How does an antibody hold on to a surface crowded with carboxylates? The site on this bacterial BrnT family toxin includes a long acidic stretch, with aromatic side chains and exposed backbone nearby. A binder has to accommodate charged groups that are well solvated in water while also fitting against the less polar patches.

The target sequence is: MELVFEWDPEKERENIEKHGVDFEAAERIFFDYCRMERYDDDSSEDEDRWQTMGEFDDVLFVVFTERGNAIRIISARIAEPFERRIYYGNSETHGWQRVNP

The starting antibody Fv is: VH: EVQLQQSGPELVKPGASVKMSCKASGYTFTDYYIHWVKQKPGQGLEWIGFINPEKGKTKYNEKFKGKATLTSDKSSSTAYMELSSLTSKDSAVYYCARTLYFEDPLDYWGQGTTLTVSS VL: DVLMTQTPLSLPVSLGDQASISCRSSQSSILPIANRGLEWYLQKPGQSPKLLIYKVSNRFSGVPDRFSGSGSGTDFTLKISRVEAEDLGVYYCFQGMRKRKTFGGGTKLEIK

Modelled complex:
Amino acid sequence: MELVFEWDPEKERENIEKHGVDFEAAERIFFDYCRMERYDDDSSEDEDRWQTMGEFDDVLFVVFTERGNAIRIISARIAEPFERRIYYGNSETHGWQRVNP
Amino acid sequence: EVQLQQSGPELVKPGASVKMSCKASGYTFTDYYIHWVKQKPGQGLEWIGFINPEKGKTKYNEKFKGKATLTSDKSSSTAYMELSSLTSKDSAVYYCARTLYFEDPLDYWGQGTTLTVSS
Amino acid sequence: DVLMTQTPLSLPVSLGDQASISCRSSQSSILPIANRGLEWYLQKPGQSPKLLIYKVSNRFSGVPDRFSGSGSGTDFTLKISRVEAEDLGVYYCFQGMRKRKTFGGGTKLEIK
């Protein structure tokens, strides 16, 4: 399956200012074989939102949604230490699942 | 032993409201979401919504917004569902069930509460 | 919203037969884990539903190994290799990995 990505450039600018991460870097983690995903219950309202963690230089934490056949990136940041331990850990915890188990 | 004990049957008149309960035991109440499911006589299952007892957050199937109100009481380990403006279409068995996280399965169910709305 | 369609609506069997129940969703997700949120429940007569299978193919604790789930994308199947009397009831598939969680219409497994 071929992944297509999109985002709002204004949201990317705000994200770079706040977190120092651009959405091109966020896109790259979707090709991490060890990537994890989980449903973002807290931010899901009218649309389903998801959280993912993957490695591109650092472990990144990315919030996104599915729009048609595209992945729409909403925000991205460096993972916190607890999140990195989940990413490198052996078990799926706190609702996280490996994309490639 | 995990148990979800629901309140007894209700017979109510159209236009009234009813509040039913789901008391949890055998586990830490605030670690699990409580979901509610409707089943009309002889028909299938319909998801109503959930409450996160730890944070009080609720989410509803759009079909039930304005009809159902979900609350919980941490001190009694009890979840509640209130149904308002009752009509005969609300006559059903209502189940509560739990999940650990949103994406997890409904692993334990209550015994159901029968609601009859009759004129 | 995702519509979950089960077939057949009624499945008469003899004890010891293999049974197969189909569940089809009206759309799939481009996200692999969203498609894995498929579960199966059994409601025996006079009882509340009980979890059988989660994440497409994982048996819940205490579920006999004669039950197996499979599928991907939009098409999912529950198989019972040798039907026993305690397996009778209505089977529901369930899409749990979206904000609007949806049950299938049900399949009644009954003795011929």
């Amino acid at each position: 399956m071929e992944l297509v990505f999109e985002w709002d450039p204004e949201k990317e600018r705000e994200n770079i200012e706040k977190h120092g991460v651009d959405f091109e870097a966020a896109e790259r983690i979707f090709f991490d074989y060890c990537r994890m995903e989980r449903y973002d219950d807290d931010s899901s309202e009218d649309e389903d939102r998801w959280q993912t963690m993957g490695e591109f230089d650092d472990v990144l934490f990315v919030v996104f949604t599915e729009r048609g056949n595209a992945i729409r990136i909403i925000s991205a940041r460096i993972a916190e230490p607890f999140e990195r331990r989940i990413y490198y850990g052996n078990s799926e915890t706190h609702g996280w699942q490996r994309v490639n188990p | 032993e995990v148990q979800l004990q629901q309140s007894g049957p209700e017979l109510v008149k159209p236009g009234a409201s009813v509040k039913m309960s789901c008391k949890a035991s055998g586990y830490t109440f605030t670690d699990y979401y409580i979901h509610w499911v409707k089943q009309k006589p002889g028909q299938g299952l319909e998801w109503i919504g959930f409450i996160n007892p730890e944070k009080g957050k609720t989410k509803y199937n759009e079909k039930f917004k304005g009809k159902a109100t979900l609350t919980s009481d941490k001190s009694s380990s009890t979840a509640y569902m209130e149904l308002s403006s009752l009509t005969s279409k609300d006559s059903a068995v209502y189940y509560c069930a739990r999940t650990l996280y949103f994406e997890d399965p409904l692993d334990y169910w209550g015994q159901g509460t029968t609601l009859t709305v009759s004129s | 919203d995702v519509l979950m369609t089960q077939t057949p609506l009624s499945l008469p069997v003899s004890l010891g037969d293999q049974a197969s129940i189909s569940c089809r969703s009206s759309q799939s997700s481009i996200l692999p884990i969203a498609n894995r949120g498929l579960e199966w429940y059994l409601q025996k007569p006079g009882q509340s539903p009980k979890l059988l299978i989660y994440k497409v193919s994982n048996r819940f604790s205490g579920v006999p190994d004669r039950f197996s789930g499979s599928g991907s994308g939009t098409d999912f199947t529950l198989k019972i290799s040798r039907v026993e009397a305690e397996d009778l009831g209505v089977y529901y598939c369930f899409q749990g990995m979206r904000k609007r969680k949806t049950f299938g219409g049900g399949t009644k497994l009954e003795i011929k």

Numbering runs sequentially along each chain, without an antibody numbering scheme. Binder residues carry a VH or VL label, and the rest belong to the target. All structures and changes in binding described here are predictions, not measurements.

At the start, the CDR-H2 lysines face Asp41, Asp42 and Ser44, while CDR-H3 lies against Tyr39, Asp41, His94 and Gly95. CDR-L1 spreads across Glu66, Trp50, Phe64 and the target's C-terminal tail, and CDR-L3 reaches Trp50, Asp46 and Asp48. Each mutant is made from, and compared with, the best design so far, which I call the working design.

With VL Ile30 to Thr, predicted binding is weaker. The CDR-L1 isoleucine packs against Glu66, Asn69 and Ala70 and hydrogen-bonds to Glu66 through its backbone. Threonine keeps that bond and adds one from its hydroxyl, but retains only the packing on Asn69. A new salt bridge between VH Lys57 and Glu45 does not rescue it, so the lost nonpolar surface seems to matter more.

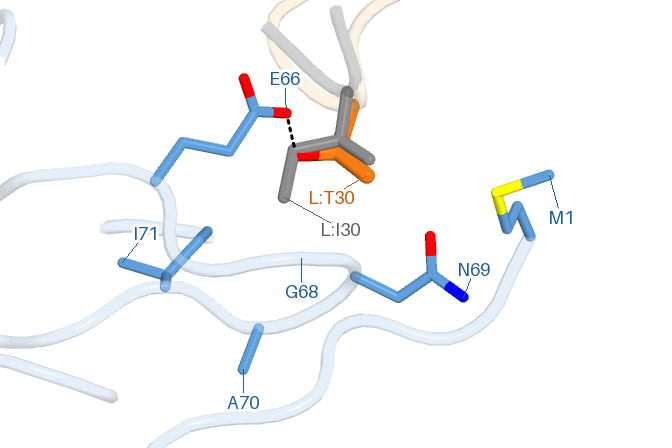
VL Ile30 to Thr, with the old side chain in gray, the new one in orange and target residues, including Glu66, Asn69 and Ala70, in blue. Each close-up shows one of several predicted models, with close polar atoms joined by dashes; the discussion ignores those that don't recur across predictions.

VH Tyr101 to Leu leaves computed binding about the same. This CDR-H3 tyrosine rests on His94 and Gly95, which leucine only grazes, while VL Lys99 picks up packing on Glu47. The ring's contact apparently contributes little, and the working design stays as it is.

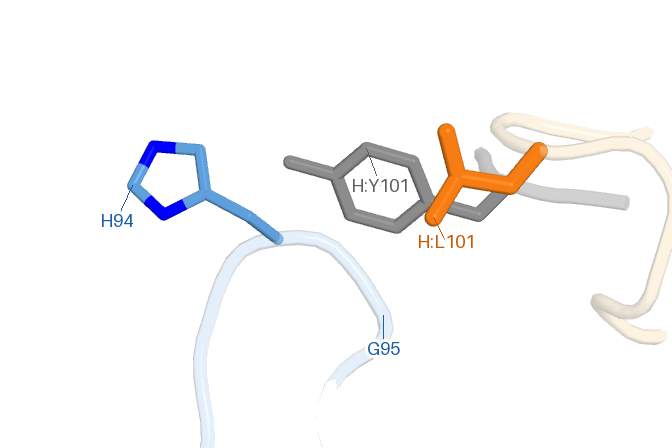
VH Tyr101 to Leu beside His94 and Gly95.

With VH Tyr101 to Pro, the modelled interface improves. Proline gives up His94 and Gly95 and makes no lasting target contact, but the surroundings shift. VH Asn52 gains a hydrogen bond to Asp42, VH Lys57 a salt bridge to Glu45, and VH Lys59 a bond to the Asp41 backbone. VH Tyr33 and VH Lys57 lose their bonds to Asp41, and VH Phe102 leaves Tyr39. Proline may restrain CDR-H3 in a shape that seats the heavy chain better. The edit enters the working design.

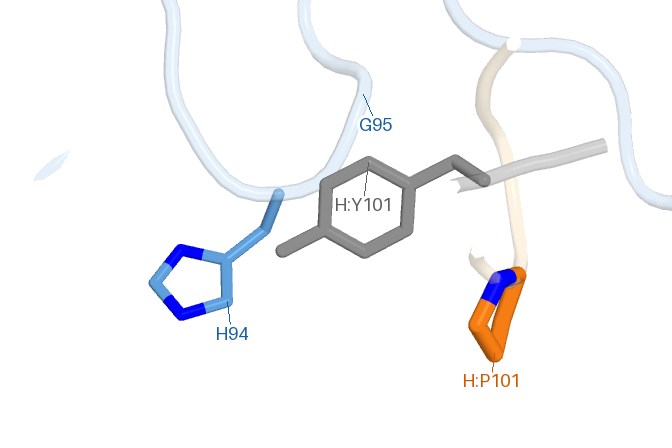
VH Tyr101 to Pro, with His94 and Gly95.

VL Arg98 to Asn makes little difference to predicted binding and is not kept. In CDR-L3, the arginine forms a salt bridge with Asp48 and a backbone hydrogen bond with Tyr39, whereas asparagine hardly reaches either. Perhaps the ion pair earns little more than it costs in desolvation.

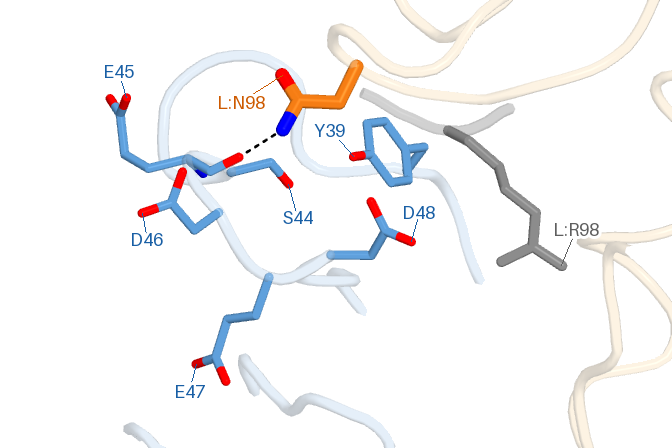
VL Arg98 to Asn near Tyr39 and Asp48, with the old binder overlaid on the new pose.

VL Ser29 to Pro is expected to hurt. Serine hydrogen-bonds to Glu66, and proline, with no donor, makes only glancing contact. The neighbours rearrange: VL Ile30 gains Ala70, and VL Leu31 gains Ile71 and a backbone bond to Glu66 but leaves Trp50. VH Asn52 and VH Lys55 also release Asp42. The cost may lie in this shift of CDR-L1 as well as the missing hydroxyl.

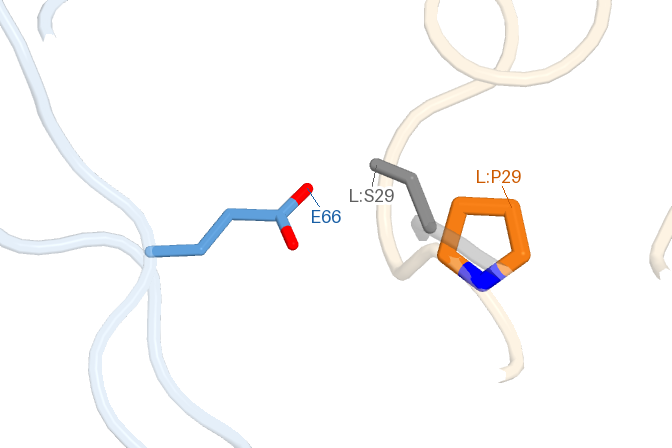
VL Ser29 to Pro next to Glu66.

Computed binding goes down sharply with VH Phe102 to Leu. In the working design, this CDR-H3 ring packs against Arg38 and Asp40. Leucine keeps Arg38 but trades Asp40 for His94 and Gly95, and both VH Asn52 and VH Lys55 lose Asp42. Hydrophobicity alone does not seem to replace the broad, flat ring.

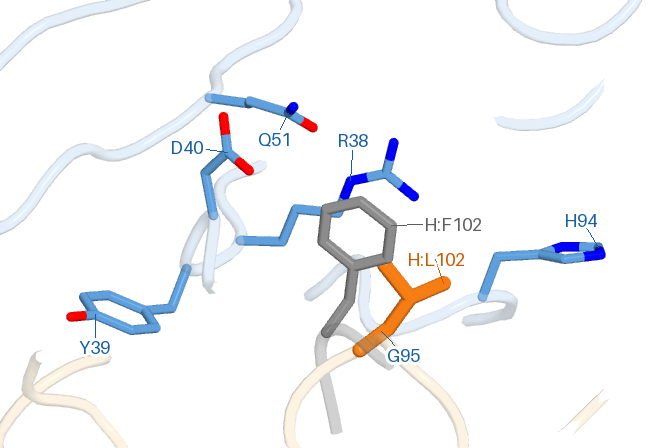
VH Phe102 to Leu, with Arg38, Asp40, His94 and Gly95.

VH Phe102 to Ile is also predicted to weaken binding greatly. The branched side chain touches Arg38 but not Asp40. VH Asn52 and VH Lys55 again come off Asp42, and VH Lys59 loses its bond to that residue's backbone. This suggests that the phenylalanine helps position CDR-H2 on the acidic stretch.

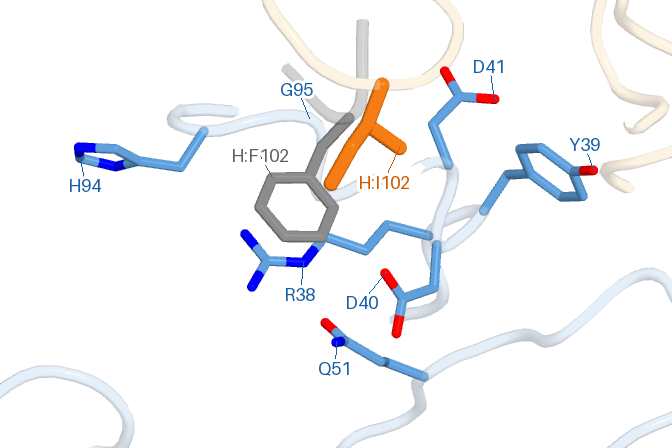
VH Phe102 to Ile near Arg38, Asp40 and Asp41.

The modelled interface deteriorates markedly with VH Phe102 to Ser. Packing on Arg38 and Asp40 gives way to a backbone-to-backbone hydrogen bond with Gly95. The VH Lys55 salt bridge to Asp42 goes, as does the packing of VL Arg36 on Pro101. Serine is presumably too small to cover the surface the ring vacates.

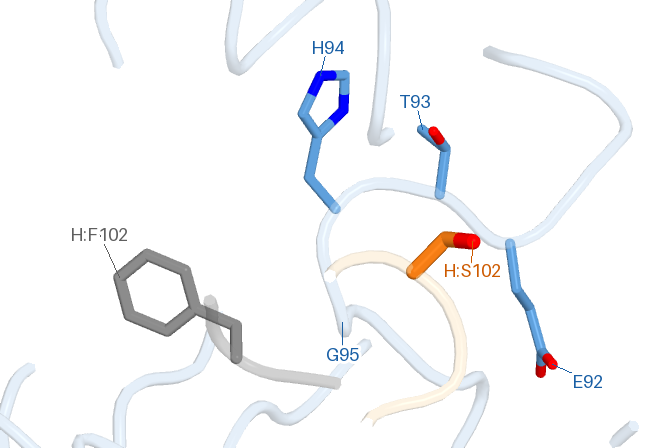
VH Phe102 to Ser near His94 and Gly95, with the old binder superposed on the new pose.

For VL Ser29 to His, predicted binding is weaker. Histidine preserves the hydrogen bond to Glu66 and also packs against it. Yet VL Ile30 and VL Leu31 make the same new contacts as with proline, while VL Leu31 and VL Ile33 lose Trp50 and VL Pro32 loses Val99. Keeping a donor is therefore not enough. Serine's small size probably lets the rest of the loop settle on Trp50.

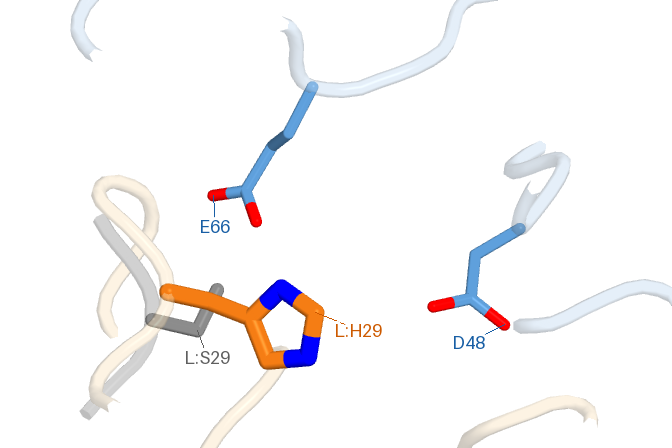
VL Ser29 to His, with Asp48 and Glu66.

VH Phe102 to Asp is predicted to weaken binding, though less severely than the earlier replacements there. Like serine, aspartate swaps packing on Arg38 and Asp40 for a backbone bond with Gly95. VH Asn52 and VH Lys55 lose Asp42, while VL Arg98 gains packing on Asp48. The contacts do not clearly explain the milder penalty.

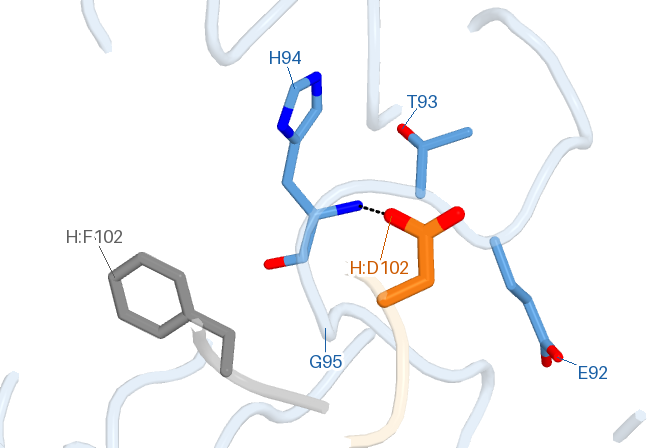
VH Phe102 to Asp beside His94 and Gly95, with the old binder laid over the new pose.

With VH Phe102 to Gln, computed binding goes down steeply. Glutamine is long enough to pack on Arg38 but misses Asp40. VH Asn52 and VH Lys55 once more let go of Asp42, and VL Pro32 slips off Val99. A flexible polar side chain appears to be no substitute for a rigid aromatic one.

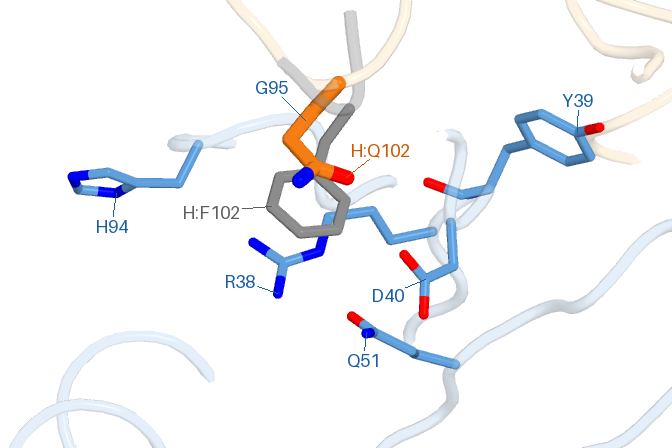
VH Phe102 to Gln, with Arg38, Asp40 and Gln51.

VL Arg98 to Glu is expected to hurt. In place of the Asp48 salt bridge and the backbone bond to Tyr39, it puts a carboxylate close to Asp48 and Glu66. VH Lys59 also loses its salt bridge to Glu45 and its bonds to the Asp41 and Asp42 backbone. Since neutral asparagine is tolerated, repulsion is a likelier cause than the loss of arginine.

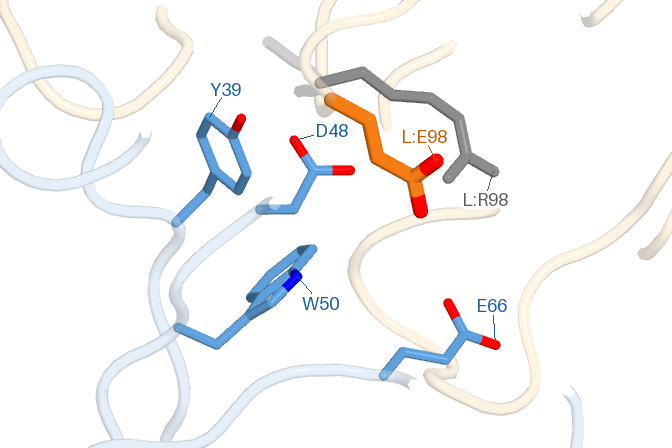
VL Arg98 to Glu, with Tyr39, Asp48 and Glu66.

VL Ile33 to Val is predicted to strengthen binding. Valine keeps the packing that isoleucine makes on Glu37, Trp50 and Gln97, and adds a hydrogen bond from its backbone to Glu37. Being one carbon smaller may let CDR-L1 approach closely enough to form it. The edit joins VH Pro101 in the working design.

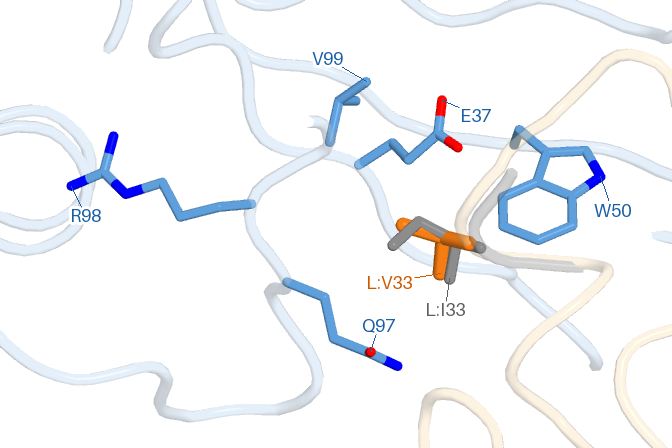
VL Ile33 to Val among Glu37, Trp50 and Gln97.

The modelled interface deteriorates with VH Phe102 to Gly. The ring now packs on Gln51 as well as Arg38 and Asp40, whereas glycine merely brushes Tyr39. The VH Lys55 salt bridge to Asp42 disappears, along with the new bond from VL Val33 to Glu37. Missing packing fits the loss, but not why it is smaller than for several larger residues.

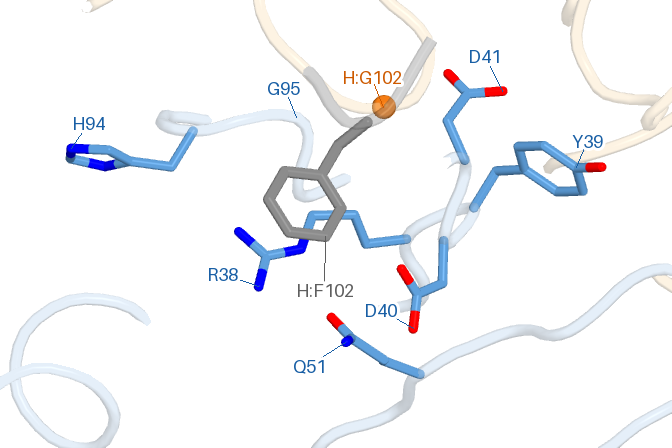
VH Phe102 to Gly, with Arg38, Tyr39, Asp40 and Gln51.

Predicted binding is much weaker with VL Leu31 to Tyr. Leucine sits against Trp50 and Phe64. Tyrosine keeps both, packs on Glu66 and hydrogen-bonds to its backbone, but VL Ser29 and VL Ile30 lose their own bonds to Glu66, and VL Ile30 leaves Asn69. The larger side chain seems to win its contacts by displacing its neighbours.

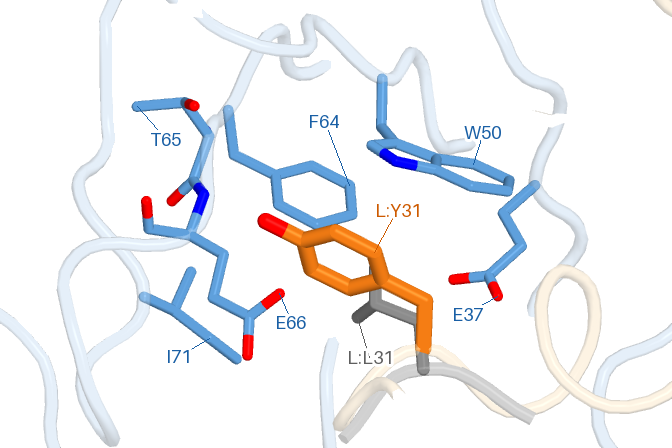
VL Leu31 to Tyr, with Trp50, Phe64 and Glu66.

VL Arg36 to Gln sends computed binding down. The CDR-L1 arginine hydrogen-bonds to the backbone of the target's Arg98 and Val99 and packs on its Pro101. Glutamine holds none of these, and VH Lys55 loses its salt bridge to Asp42. Securing the tail probably takes arginine's reach and its guanidinium donors.

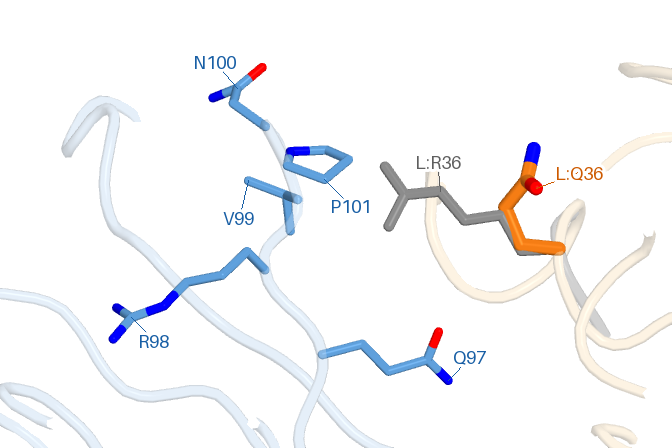
VL Arg36 to Gln alongside the target's Arg98, Val99 and Pro101.

VH Asp104 to Ser is expected to help. Neither residue at this CDR-H3 position makes a persistent target contact, and the only gain is a hydrogen bond from VL Lys99 to the Glu45 backbone. Removing a negative charge may ease the approach to an acidic target, or the loop may settle differently; the contacts cannot decide between them. The working design takes up this edit.

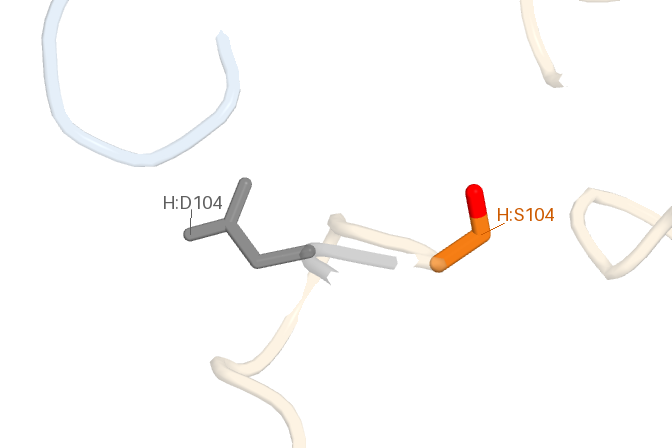
VH Asp104 to Ser, with no target residue near enough to be drawn.

With VL Lys99 to Arg, computed binding is essentially unchanged, so lysine stays. Both CDR-L3 residues bond through their backbone to Tyr39 and Asp48 and donate hydrogen bonds to the backbone of Glu45 and Asp46. Arginine extends the packing from Asp46 to the whole run from Ser44 to Asp48, but the shared polar contacts seem to be what counts.

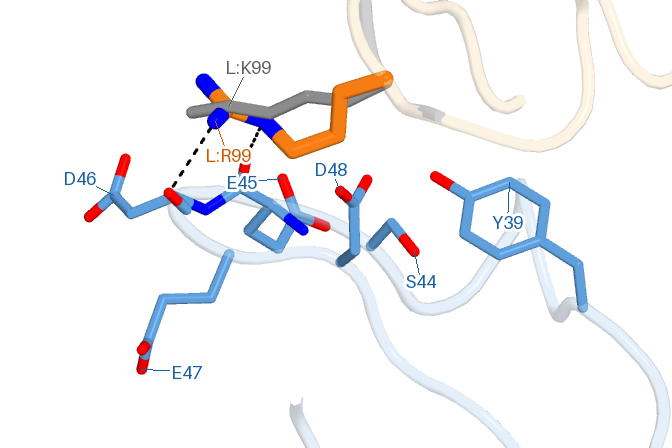
VL Lys99 to Arg, with Tyr39 and the loop from Ser44 to Asp48.

The best design overall carries VH Tyr101 to Pro, VL Ile33 to Val and VH Asp104 to Ser. Its predicted binding is much stronger than that of the starting Fv, and its interface is modelled with confidence.

Its sequence is: VH: EVQLQQSGPELVKPGASVKMSCKASGYTFTDYYIHWVKQKPGQGLEWIGFINPEKGKTKYNEKFKGKATLTSDKSSSTAYMELSSLTSKDSAVYYCARTLPFESPLDYWGQGTTLTVSS VL: DVLMTQTPLSLPVSLGDQASISCRSSQSSILPVANRGLEWYLQKPGQSPKLLIYKVSNRFSGVPDRFSGSGSGTDFTLKISRVEAEDLGVYYCFQGMRKRKTFGGGTKLEIK

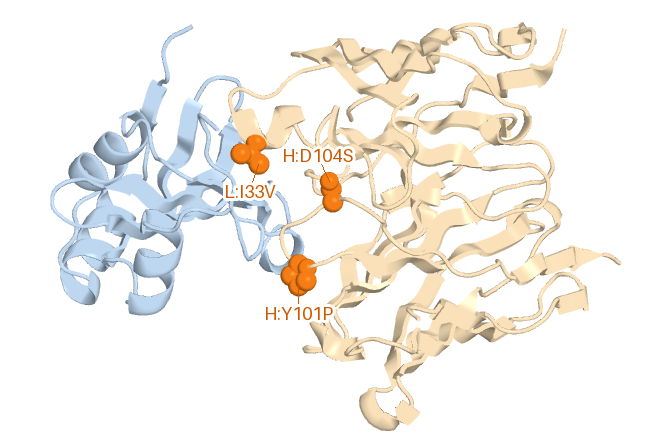
The whole final complex, with the target in pale blue, the binder in pale orange and the side chains that differ from the start as orange spheres.

For this target, the predictions favor positive charges and hydrogen-bond donors along the acidic stretch. VH Asn52, VH Lys55, VH Lys57 and VH Lys59 hold the segment from Asp41 to Glu45, VL Lys101 pairs with Asp41, and either lysine or arginine serves at VL position 99. VH Phe102, against Arg38 and Asp40, does better than every replacement tried, although no other aromatic is among them.

In CDR-L1, they favor a close fit: a small donor at VL position 29 for Glu66, isoleucine at VL 30, leucine at VL 31 against Trp50 and Phe64, valine at VL 33 beside Glu37, and arginine at VL 36 for the tail. In CDR-H3, they prefer proline at VH 101 and serine to aspartate at VH 104, though neither touches the target steadily. They argue against a carboxylate at VL 98, extra bulk at VL 29 or VL 31, proline at VL 29, and any new hydrogen bond that comes at the expense of existing packing.